A lone arginine sat among acidic and hydrophobic side chains at this site on the nucleoid-associated protein KVU_0418, the target of an antibody Fv.

Target: MFKGMGGLGDMAKMMKTAQDMQEKMQRLQEDLENTVVEGQSGAGLVRVSVTAKGEIRALSIDPSILVASEKEVVEDLILAAIRDGQSRAAERSAQETRRMADGLGLPPDFKLPF

Starting Fv: VH: QVQLQQPGSELVRPGASVKLSCKASGYNFIYQREHWVKQRPGQGLEWIGNIYPRRGKINYNEKFKRKATLTVDTSSNTAYMELSSLTSEDSAVYFCTVFPFLYWGQGTSVTVSS VL: DVVMTQTPLSLPVSLGDQASISCRSSQSLLDSNGNNYLHWYLQKPGQSPKLLIYKASNRYSGVPDRFSGSGSGTDFTLKISRVEAEDLGVYFCSQNLSTSITFGGGTKLEIK

In silico complex, binder last:
Amino acid sequence: MFKGMGGLGDMAKMMKTAQDMQEKMQRLQEDLENTVVEGQSGAGLVRVSVTAKGEIRALSIDPSILVASEKEVVEDLILAAIRDGQSRAAERSAQETRRMADGLGLPPDFKLPF
Amino acid sequence: QVQLQQPGSELVRPGASVKLSCKASGYNFIYQREHWVKQRPGQGLEWIGNIYPRRGKINYNEKFKRKATLTVDTSSNTAYMELSSLTSEDSAVYFCTVFPFLYWGQGTSVTVSS
Amino acid sequence: DVVMTQTPLSLPVSLGDQASISCRSSQSLLDSNGNNYLHWYLQKPGQSPKLLIYKASNRYSGVPDRFSGSGSGTDFTLKISRVEAEDLGVYFCSQNLSTSITFGGGTKLEIK
Repeated sequence: MFKGMGGLGDMAKMMKTAQDMQEKMQRLQEDLENTVVEGQSGAGLVRVSVTAKGEIRALSIDPSILVASEKEVVEDLILAAIRDGQSRAAERSAQETRRMADGLGLPPDFKLPF
Repeated sequence: QVQLQQPGSELVRPGASVKLSCKASGYNFIYQREHWVKQRPGQGLEWIGNIYPRRGKINYNEKFKRKATLTVDTSSNTAYMELSSLTSEDSAVYFCTVFPFLYWGQGTSVTVSS
Repeated sequence: DVVMTQTPLSLPVSLGDQASISCRSSQSLLDSNGNNYLHWYLQKPGQSPKLLIYKASNRYSGVPDRFSGSGSGTDFTLKISRVEAEDLGVYFCSQNLSTSITFGGGTKLEIK
């Protein structure tokens, strides 16, 4: 009696957990694509919008610093804003990934497949 | 918040040198061109020069090439201007400024007196 | 170097008056993109200069709309439609078309 039926209950739990993970992973990917963070440099005079998946969506430069003699500074500030935005996007992605894992009841040291 | 902190005053003797400081906060120091401006009592503003820490580039007003030496210390986020061979004509308020003249220090009043 | 000439040197006003300050440059400040590299600052007594207008006509953030800038090339004007007490001080124009930056001599706006 136990031998044929004991494995079915454990397998059903594993399948339910896998399905829940797949559903939450799909929702996570959609959420990350639609989550925007802002990188900045130059005390906010250069701003970049970046998705939590790392896609750069927008660049804004205050017109007061768009001066030919400041070309090198503006170029460096754009790169700095991008790096800041990518760092913030990575932080947000890690936060959302951890929240998904917590919602699945996974242990804190469980490594996610992505 | 961008801030440029300068000492309020310096009393120096003719023929000596003085090294003026400008401590920056509220932005990434190496990504901004630091400018220095002189203002004598009852006179206008004179641009002395600038320094861009990231690229190591220095530009001087020709009038000040033999008077002023611009340096930076990136570990302390501090810009320096050394004025040499001081005379009474060097008695003035000296400002540091960044983001092409958007943010200014409060200025250091240099008095050259025997 | 580009010479910047401001007039008048002193501008006495009553509160509520309109004020007009002229700045002329020895060379055109208009670049190939249509930008005039002329800026206006106010320095109140005991303070550092503050940016009012950049690129001839653009008010900086937080600057009241009673301030306006106009002009192009070599001839520029700053107007204050209704002078208030906080507007008193010395006004400077500057140019930064090249790395060699120059300032006008200043216009003192004061109560008559």

All structures and binding effects here were computed, and would need experiments to confirm them. Binder residues carry HC (heavy chain) or LC (light chain), and unprefixed residues belong to the target. Numbering is sequential along each chain and follows no antibody scheme.

## Mutant 1

HC Arg33Lys and HC Tyr52Ile were made in the starting design, which had no reliable pose to read contacts from. Carrying both, the Fv was predicted to bind more weakly. Its placement stayed uncertain, leaving the loss unexplained, and the start remained the incumbent.

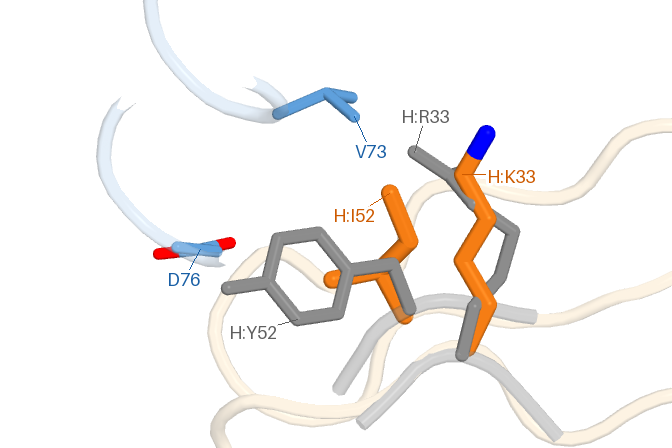
HC Arg33Lys and HC Tyr52Ile near Val73 and Asp76, with the old binder laid onto the new pose, old side chains gray, new ones orange and target residues blue. These views use one predicted model apiece and draw its polar contacts as dashes; some don't hold up in repeat predictions, and the text doesn't count them.

## Mutant 2

HC Arg33Lys was next paired with HC Gly56Asp, again with no earlier contacts to go on. With these introduced, modelled binding tightened, and the mutant became the incumbent. HC Lys33 hydrogen-bonded to the Ser69 backbone and lay against Val73, while HC Asp56 made no lasting contact. Neither mutation could be credited alone.

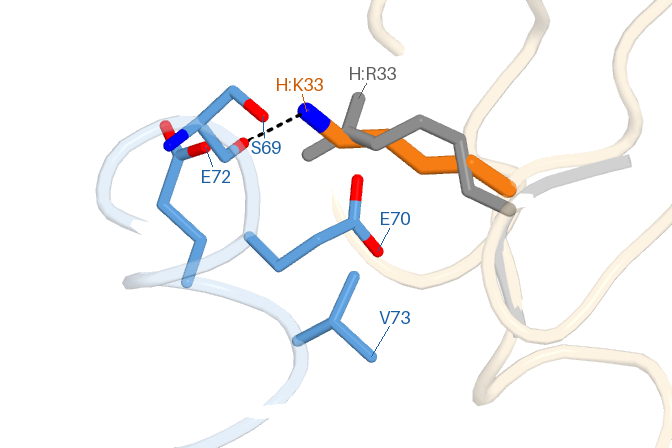
HC Arg33Lys with Ser69, Glu70, Glu72 and Val73.

## Mutant 3

HC Arg55Asn replaced an arginine that rested on Glu72 and formed salt bridges with Glu75 and Asp76; LC Tyr60His replaced a ring that grazed Ser64. The swaps left predicted binding about equal and were not kept. HC Asn55 hydrogen-bonded to Glu72, and LC His60 had no steady partner. HC Arg54 moved away from the like charge of Arg83 and paired with Glu72 and Asp76, perhaps compensating.

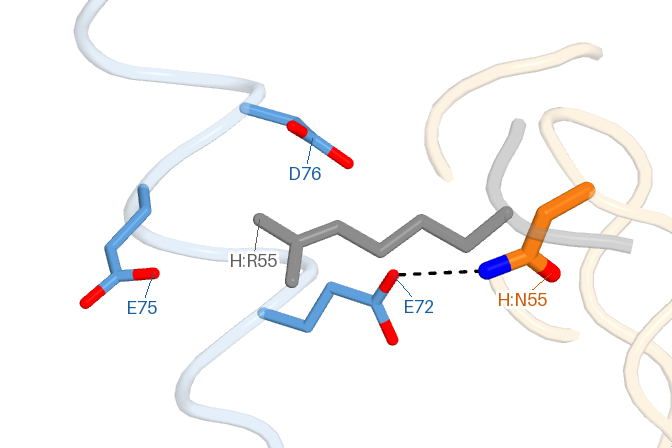
HC Arg55Asn with Glu72, Glu75 and Asp76.

## Mutant 4

HC Tyr31Arg removed a ring packed against Asp76, Leu77 and Ala80. Owing to this mutation, the modelled complex weakened, and no dependable pose emerged. Despite the nearby acid, this partly hydrophobic helix face probably suited a ring better than a flexible cation.

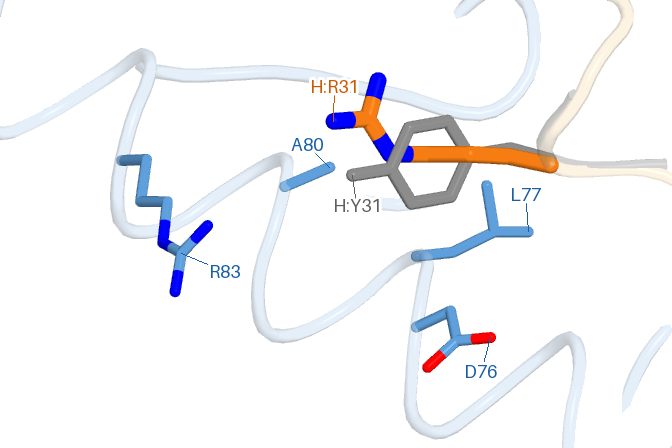
HC Tyr31Arg with Asp76, Leu77, Ala80 and Arg83.

## Mutant 5

HC Tyr52Met came with HC Arg55Ser. The tyrosine had covered Glu72 and Val73 and hydrogen-bonded to Asp76, and the arginine had bridged Glu75 and Asp76. With both mutations, the complex was predicted to be far less stable. The pose became uncertain, possibly because two holds on the acidic helix went at once.

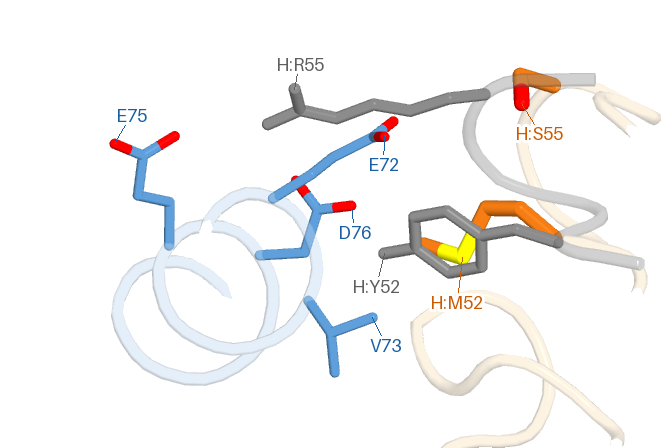
HC Tyr52Met and HC Arg55Ser with Glu72, Val73, Glu75 and Asp76.

## Mutant 6

HC Tyr52Trp enlarged that same ring, and HC Leu102Thr changed a residue that brushed Leu45. Carrying the pair, the Fv was expected to be a far weaker binder than the incumbent. It could not be placed reliably; the indole may have fitted poorly, but either mutation could have been responsible.

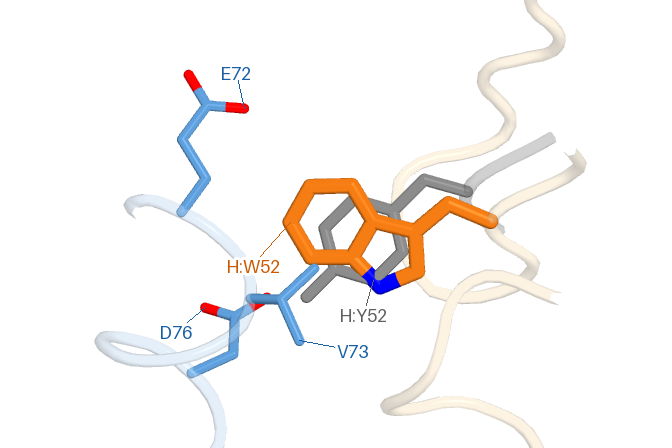
HC Tyr52Trp with Glu72, Val73 and Asp76.

## Mutant 7

HC Gln32Ser shortened a side chain in faint contact with Val73 and Leu77. Once it was introduced, predicted binding tightened, and it was carried forward. The serine only grazed Val73, but HC Leu102 settled onto Leu45, while LC Tyr37 lost a hydrogen bond to the Ala68 backbone. A smaller residue may have let its neighbours sit closer.

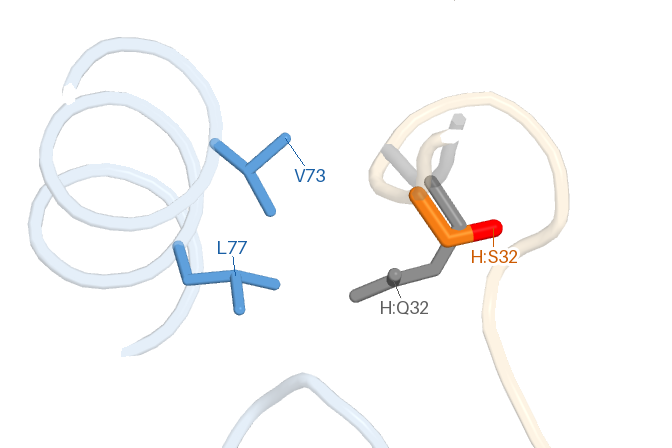
HC Gln32Ser with Val73 and Leu77.

## Mutant 8

HC Tyr52Ala removed the ring on Glu72, Val73 and Asp76, and HC Phe99Tyr altered the one on Gly42, Leu45 and Ile65. Swapping them in gave a comparable predicted binder, so the incumbent stayed. HC Ala52 lost touch with the target, whereas HC Tyr99 lay on Gly42, Leu45, Val73 and Leu77. HC Tyr52 was thus dispensable here, perhaps offset by the new packing.

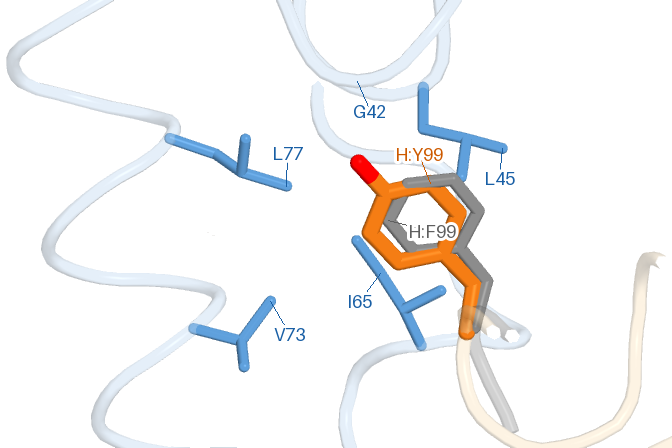
HC Phe99Tyr with Gly42, Leu45, Ile65, Val73 and Leu77.

## Mutant 9

HC His35Tyr changed a residue just reaching Glu70, and HC Leu102Ile one seated on Leu45. Together they weakened the computed complex. HC Tyr35 hydrogen-bonded to Ser69 and Glu70, but HC Ile102 left Leu45 and merely skimmed Ser64 and Ile65. The new bonds, which must compete with water, may not have repaid the lost packing.

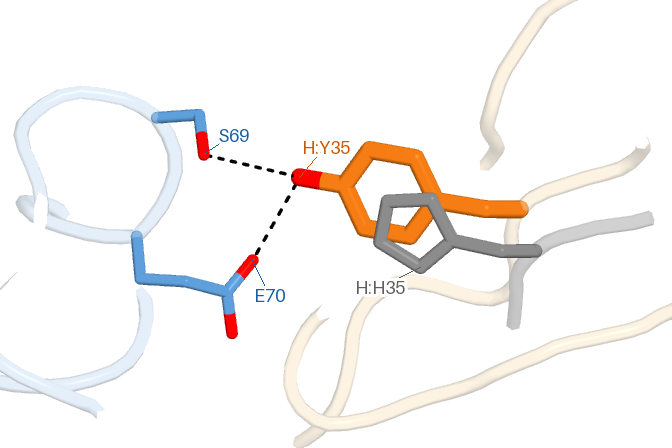
HC His35Tyr with Ser69 and Glu70.

## Mutant 10

HC Pro100Leu replaced a CDR-H3 proline resting on Glu70. When the binder acquired it, the modelled complex grew more stable, giving a new incumbent. The leucine reached Val67 as well as Glu70, HC Lys33 paired with Glu70, and HC Asn28 bonded to the Gly42 backbone. Added hydrophobic contact or a freer loop plausibly outweighed losses elsewhere, including the bridge from HC Arg55 to Glu75.

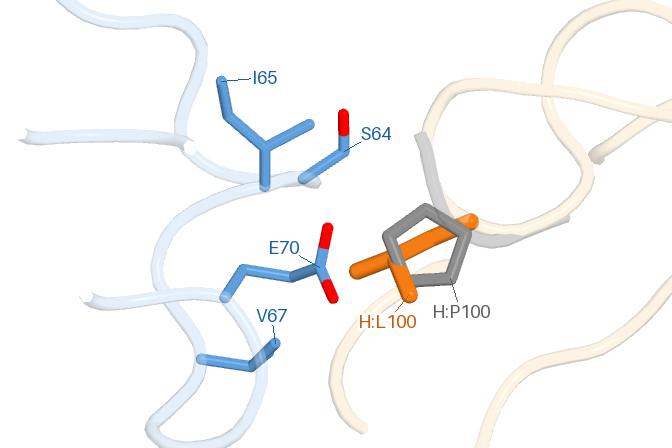
HC Pro100Leu with Ser64, Ile65, Val67 and Glu70.

## Mutant 11

HC Phe99Gly removed the ring on Gly42 and Leu45, and HC Leu100Ile reshaped the side chain on Val67 and Glu70. Carrying these, the Fv was predicted to bind far more weakly. No trustworthy pose remained. Losing the aromatic anchor was the likelier cause, though it was not tested alone.

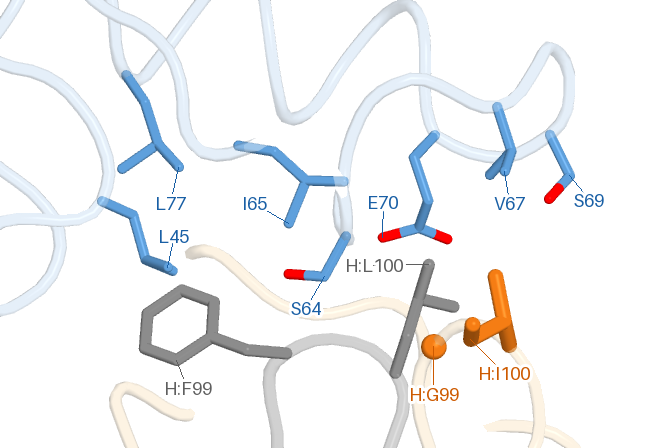
HC Phe99Gly and HC Leu100Ile with Leu45, Ile65, Val67, Glu70 and Leu77.

## Mutant 12

HC Leu100Phe put a ring where leucine met Val67 and Glu70. With it introduced, computed binding held steady, and the leucine stayed. The ring kept the same partners, suggesting that extra bulk bought little. HC Arg54 gained a salt bridge to Asp76, while HC Asn28 let go of Ser41 and Gly42.

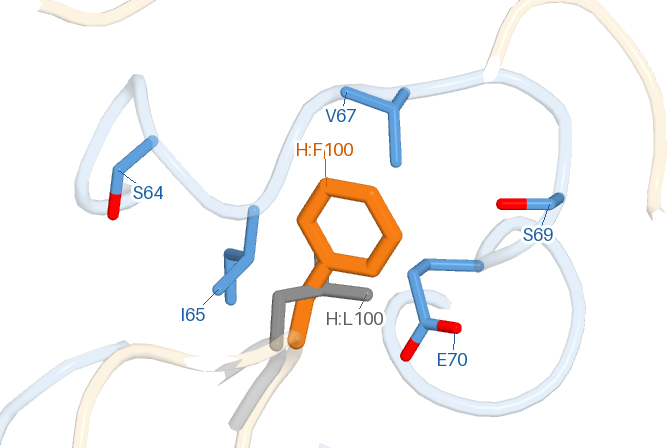
HC Leu100Phe with Ile65, Val67, Ser69 and Glu70.

## Mutant 13

HC Leu100Ala trimmed that leucine, and LC Ile101Tyr replaced a CDR-L3 residue with no regular target contact. The swaps made a stronger predicted binder, and both were kept. HC Ala100 packed against Ile65 and Glu70, with a backbone hydrogen bond to the latter. LC Tyr101 reached Ser69, and HC Arg55 regained Glu75. A closer fit to the target loop seemed likely, but the two contributions were not separated.

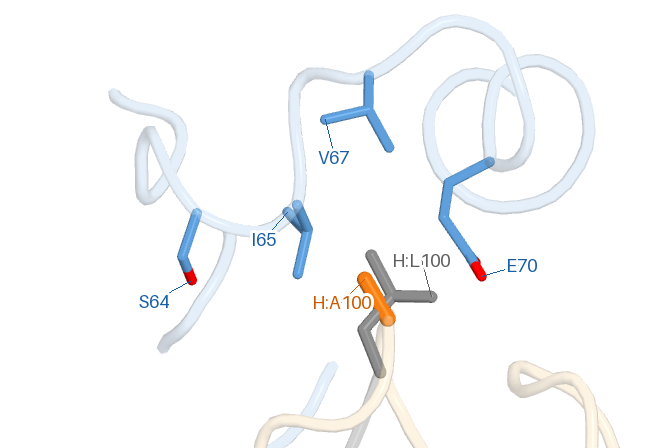
HC Leu100Ala with Ser64, Ile65, Val67 and Glu70.

## Mutant 14

HC Phe101Leu and LC His39Met changed residues that made no consistent contact with the target. Owing to the pair, the modelled complex strengthened, and this mutant took over. Neither new residue engaged the target, so the effect was presumably indirect. HC Lys33 replaced HC Arg55 as the salt-bridge partner of Glu72, and LC Thr99 met Ala68 and Ser69.

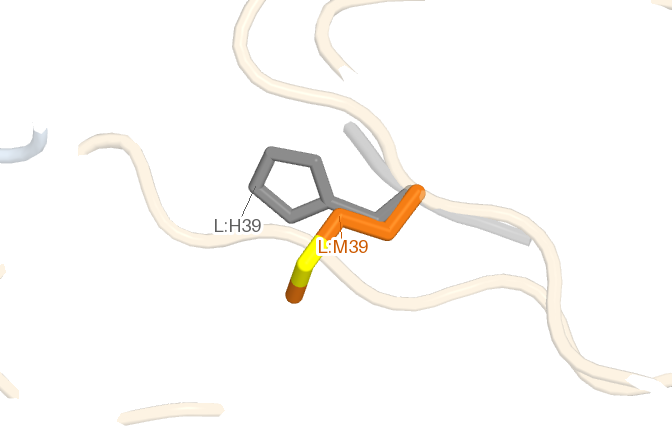
LC His39Met, with no target residue near enough to draw.

## Mutant 15

LC Asn96Leu made a side chain lying on Val67 nonpolar. The resulting complex was predicted to be about as stable as before, and the mutation was dropped. Leucine still met Val67, but any benefit may have been cancelled as HC Lys33 lost its bridge to Glu72 and LC Thr99 left Ala68.

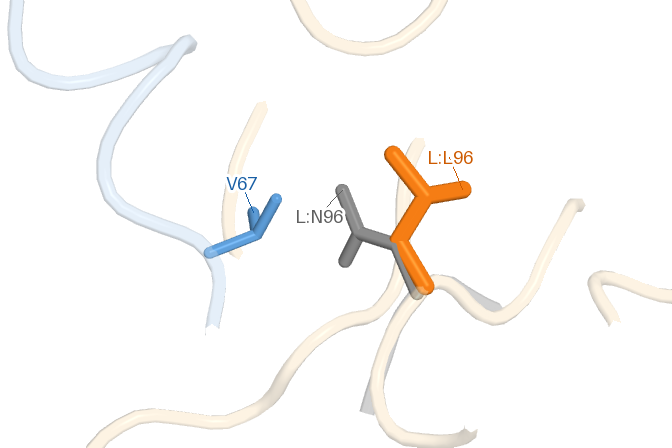
LC Asn96Leu with Val67.

## Mutant 16

HC Ser32Trp enlarged the serine that grazed Val73. Carrying it, the Fv was expected to bind far more weakly than the incumbent. The indole spread over Gly42, Leu45, Ile65, Val73 and Leu77, while HC Phe99 lost Gly42 and Val73 and HC Ala100 lost Ile65. It apparently crowded CDR-H3 out of a patch that loop already filled.

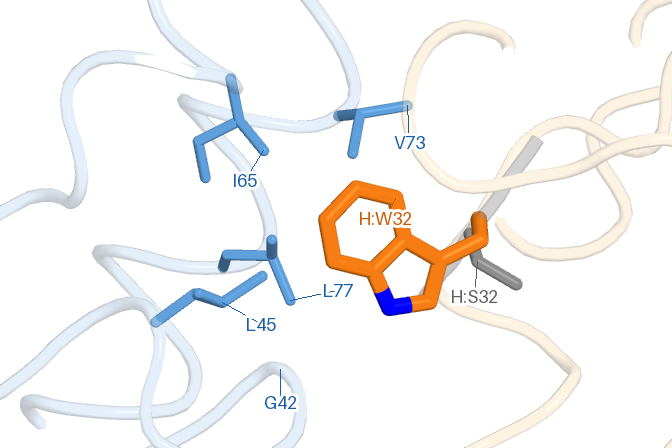
HC Ser32Trp with Gly42, Leu45, Ile65, Val73 and Leu77.

## Mutant 17

HC Tyr103Trp widened a ring in light contact with Leu45. Introducing it left predicted binding about level, and the incumbent stood. Tryptophan lay against Ala43 and Leu45; the contacts did not explain why this brought no gain.

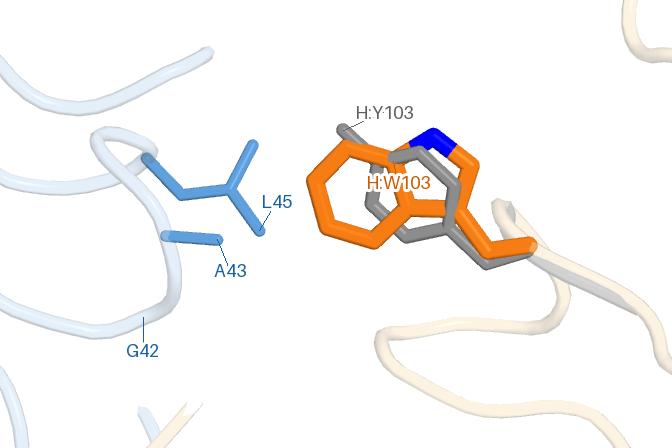
HC Tyr103Trp with Gly42, Ala43 and Leu45.

## What the predictions favored

Mutant 14 was the best design, with a confidently modelled interface and far better predicted binding than the start. It carried HC Gln32Ser, HC Arg33Lys, HC Gly56Asp, HC Pro100Ala, HC Phe101Leu, LC His39Met and LC Ile101Tyr.

Final Fv: VH: QVQLQQPGSELVRPGASVKLSCKASGYNFIYSKEHWVKQRPGQGLEWIGNIYPRRDKINYNEKFKRKATLTVDTSSNTAYMELSSLTSEDSAVYFCTVFALLYWGQGTSVTVSS VL: DVVMTQTPLSLPVSLGDQASISCRSSQSLLDSNGNNYLMWYLQKPGQSPKLLIYKASNRYSGVPDRFSGSGSGTDFTLKISRVEAEDLGVYFCSQNLSTSYTFGGGTKLEIK

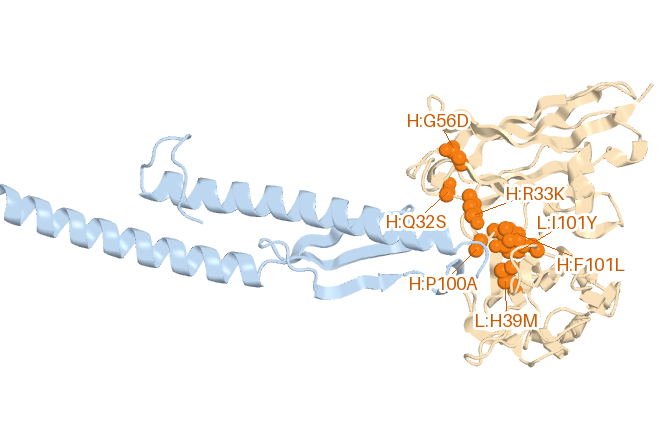
The final complex, with the target pale blue, the binder pale orange and side chains that differ from the start as orange spheres.

Along the acidic helix, the predictions favored a ring at HC 31 and cations facing Glu72, Glu75 and Asp76, supplied by HC Lys33, HC Arg54 and HC Arg55, although HC Arg54 also sat close to Arg83. HC Tyr52 added packing and a hydrogen bond. The hydrophobic patch around Leu45 was best served by an aromatic at HC 99 and leucine at HC 102, with a small residue at HC 32 leaving them room. Around Val67 to Glu70, the favored combination was alanine at HC 100 with tyrosine at LC 101, supported by HC His35, LC Tyr37, LC Asn96 and LC Thr99.

The predictions argued against arginine at HC 31 and tryptophan at HC 32. From paired mutations only, they also discouraged glycine at HC 99, β-branched residues at HC 102, and losing HC Tyr52 and HC Arg55 together. Extra contact from a larger side chain was no guarantee of better modelled binding, especially where it displaced a well-seated neighbour.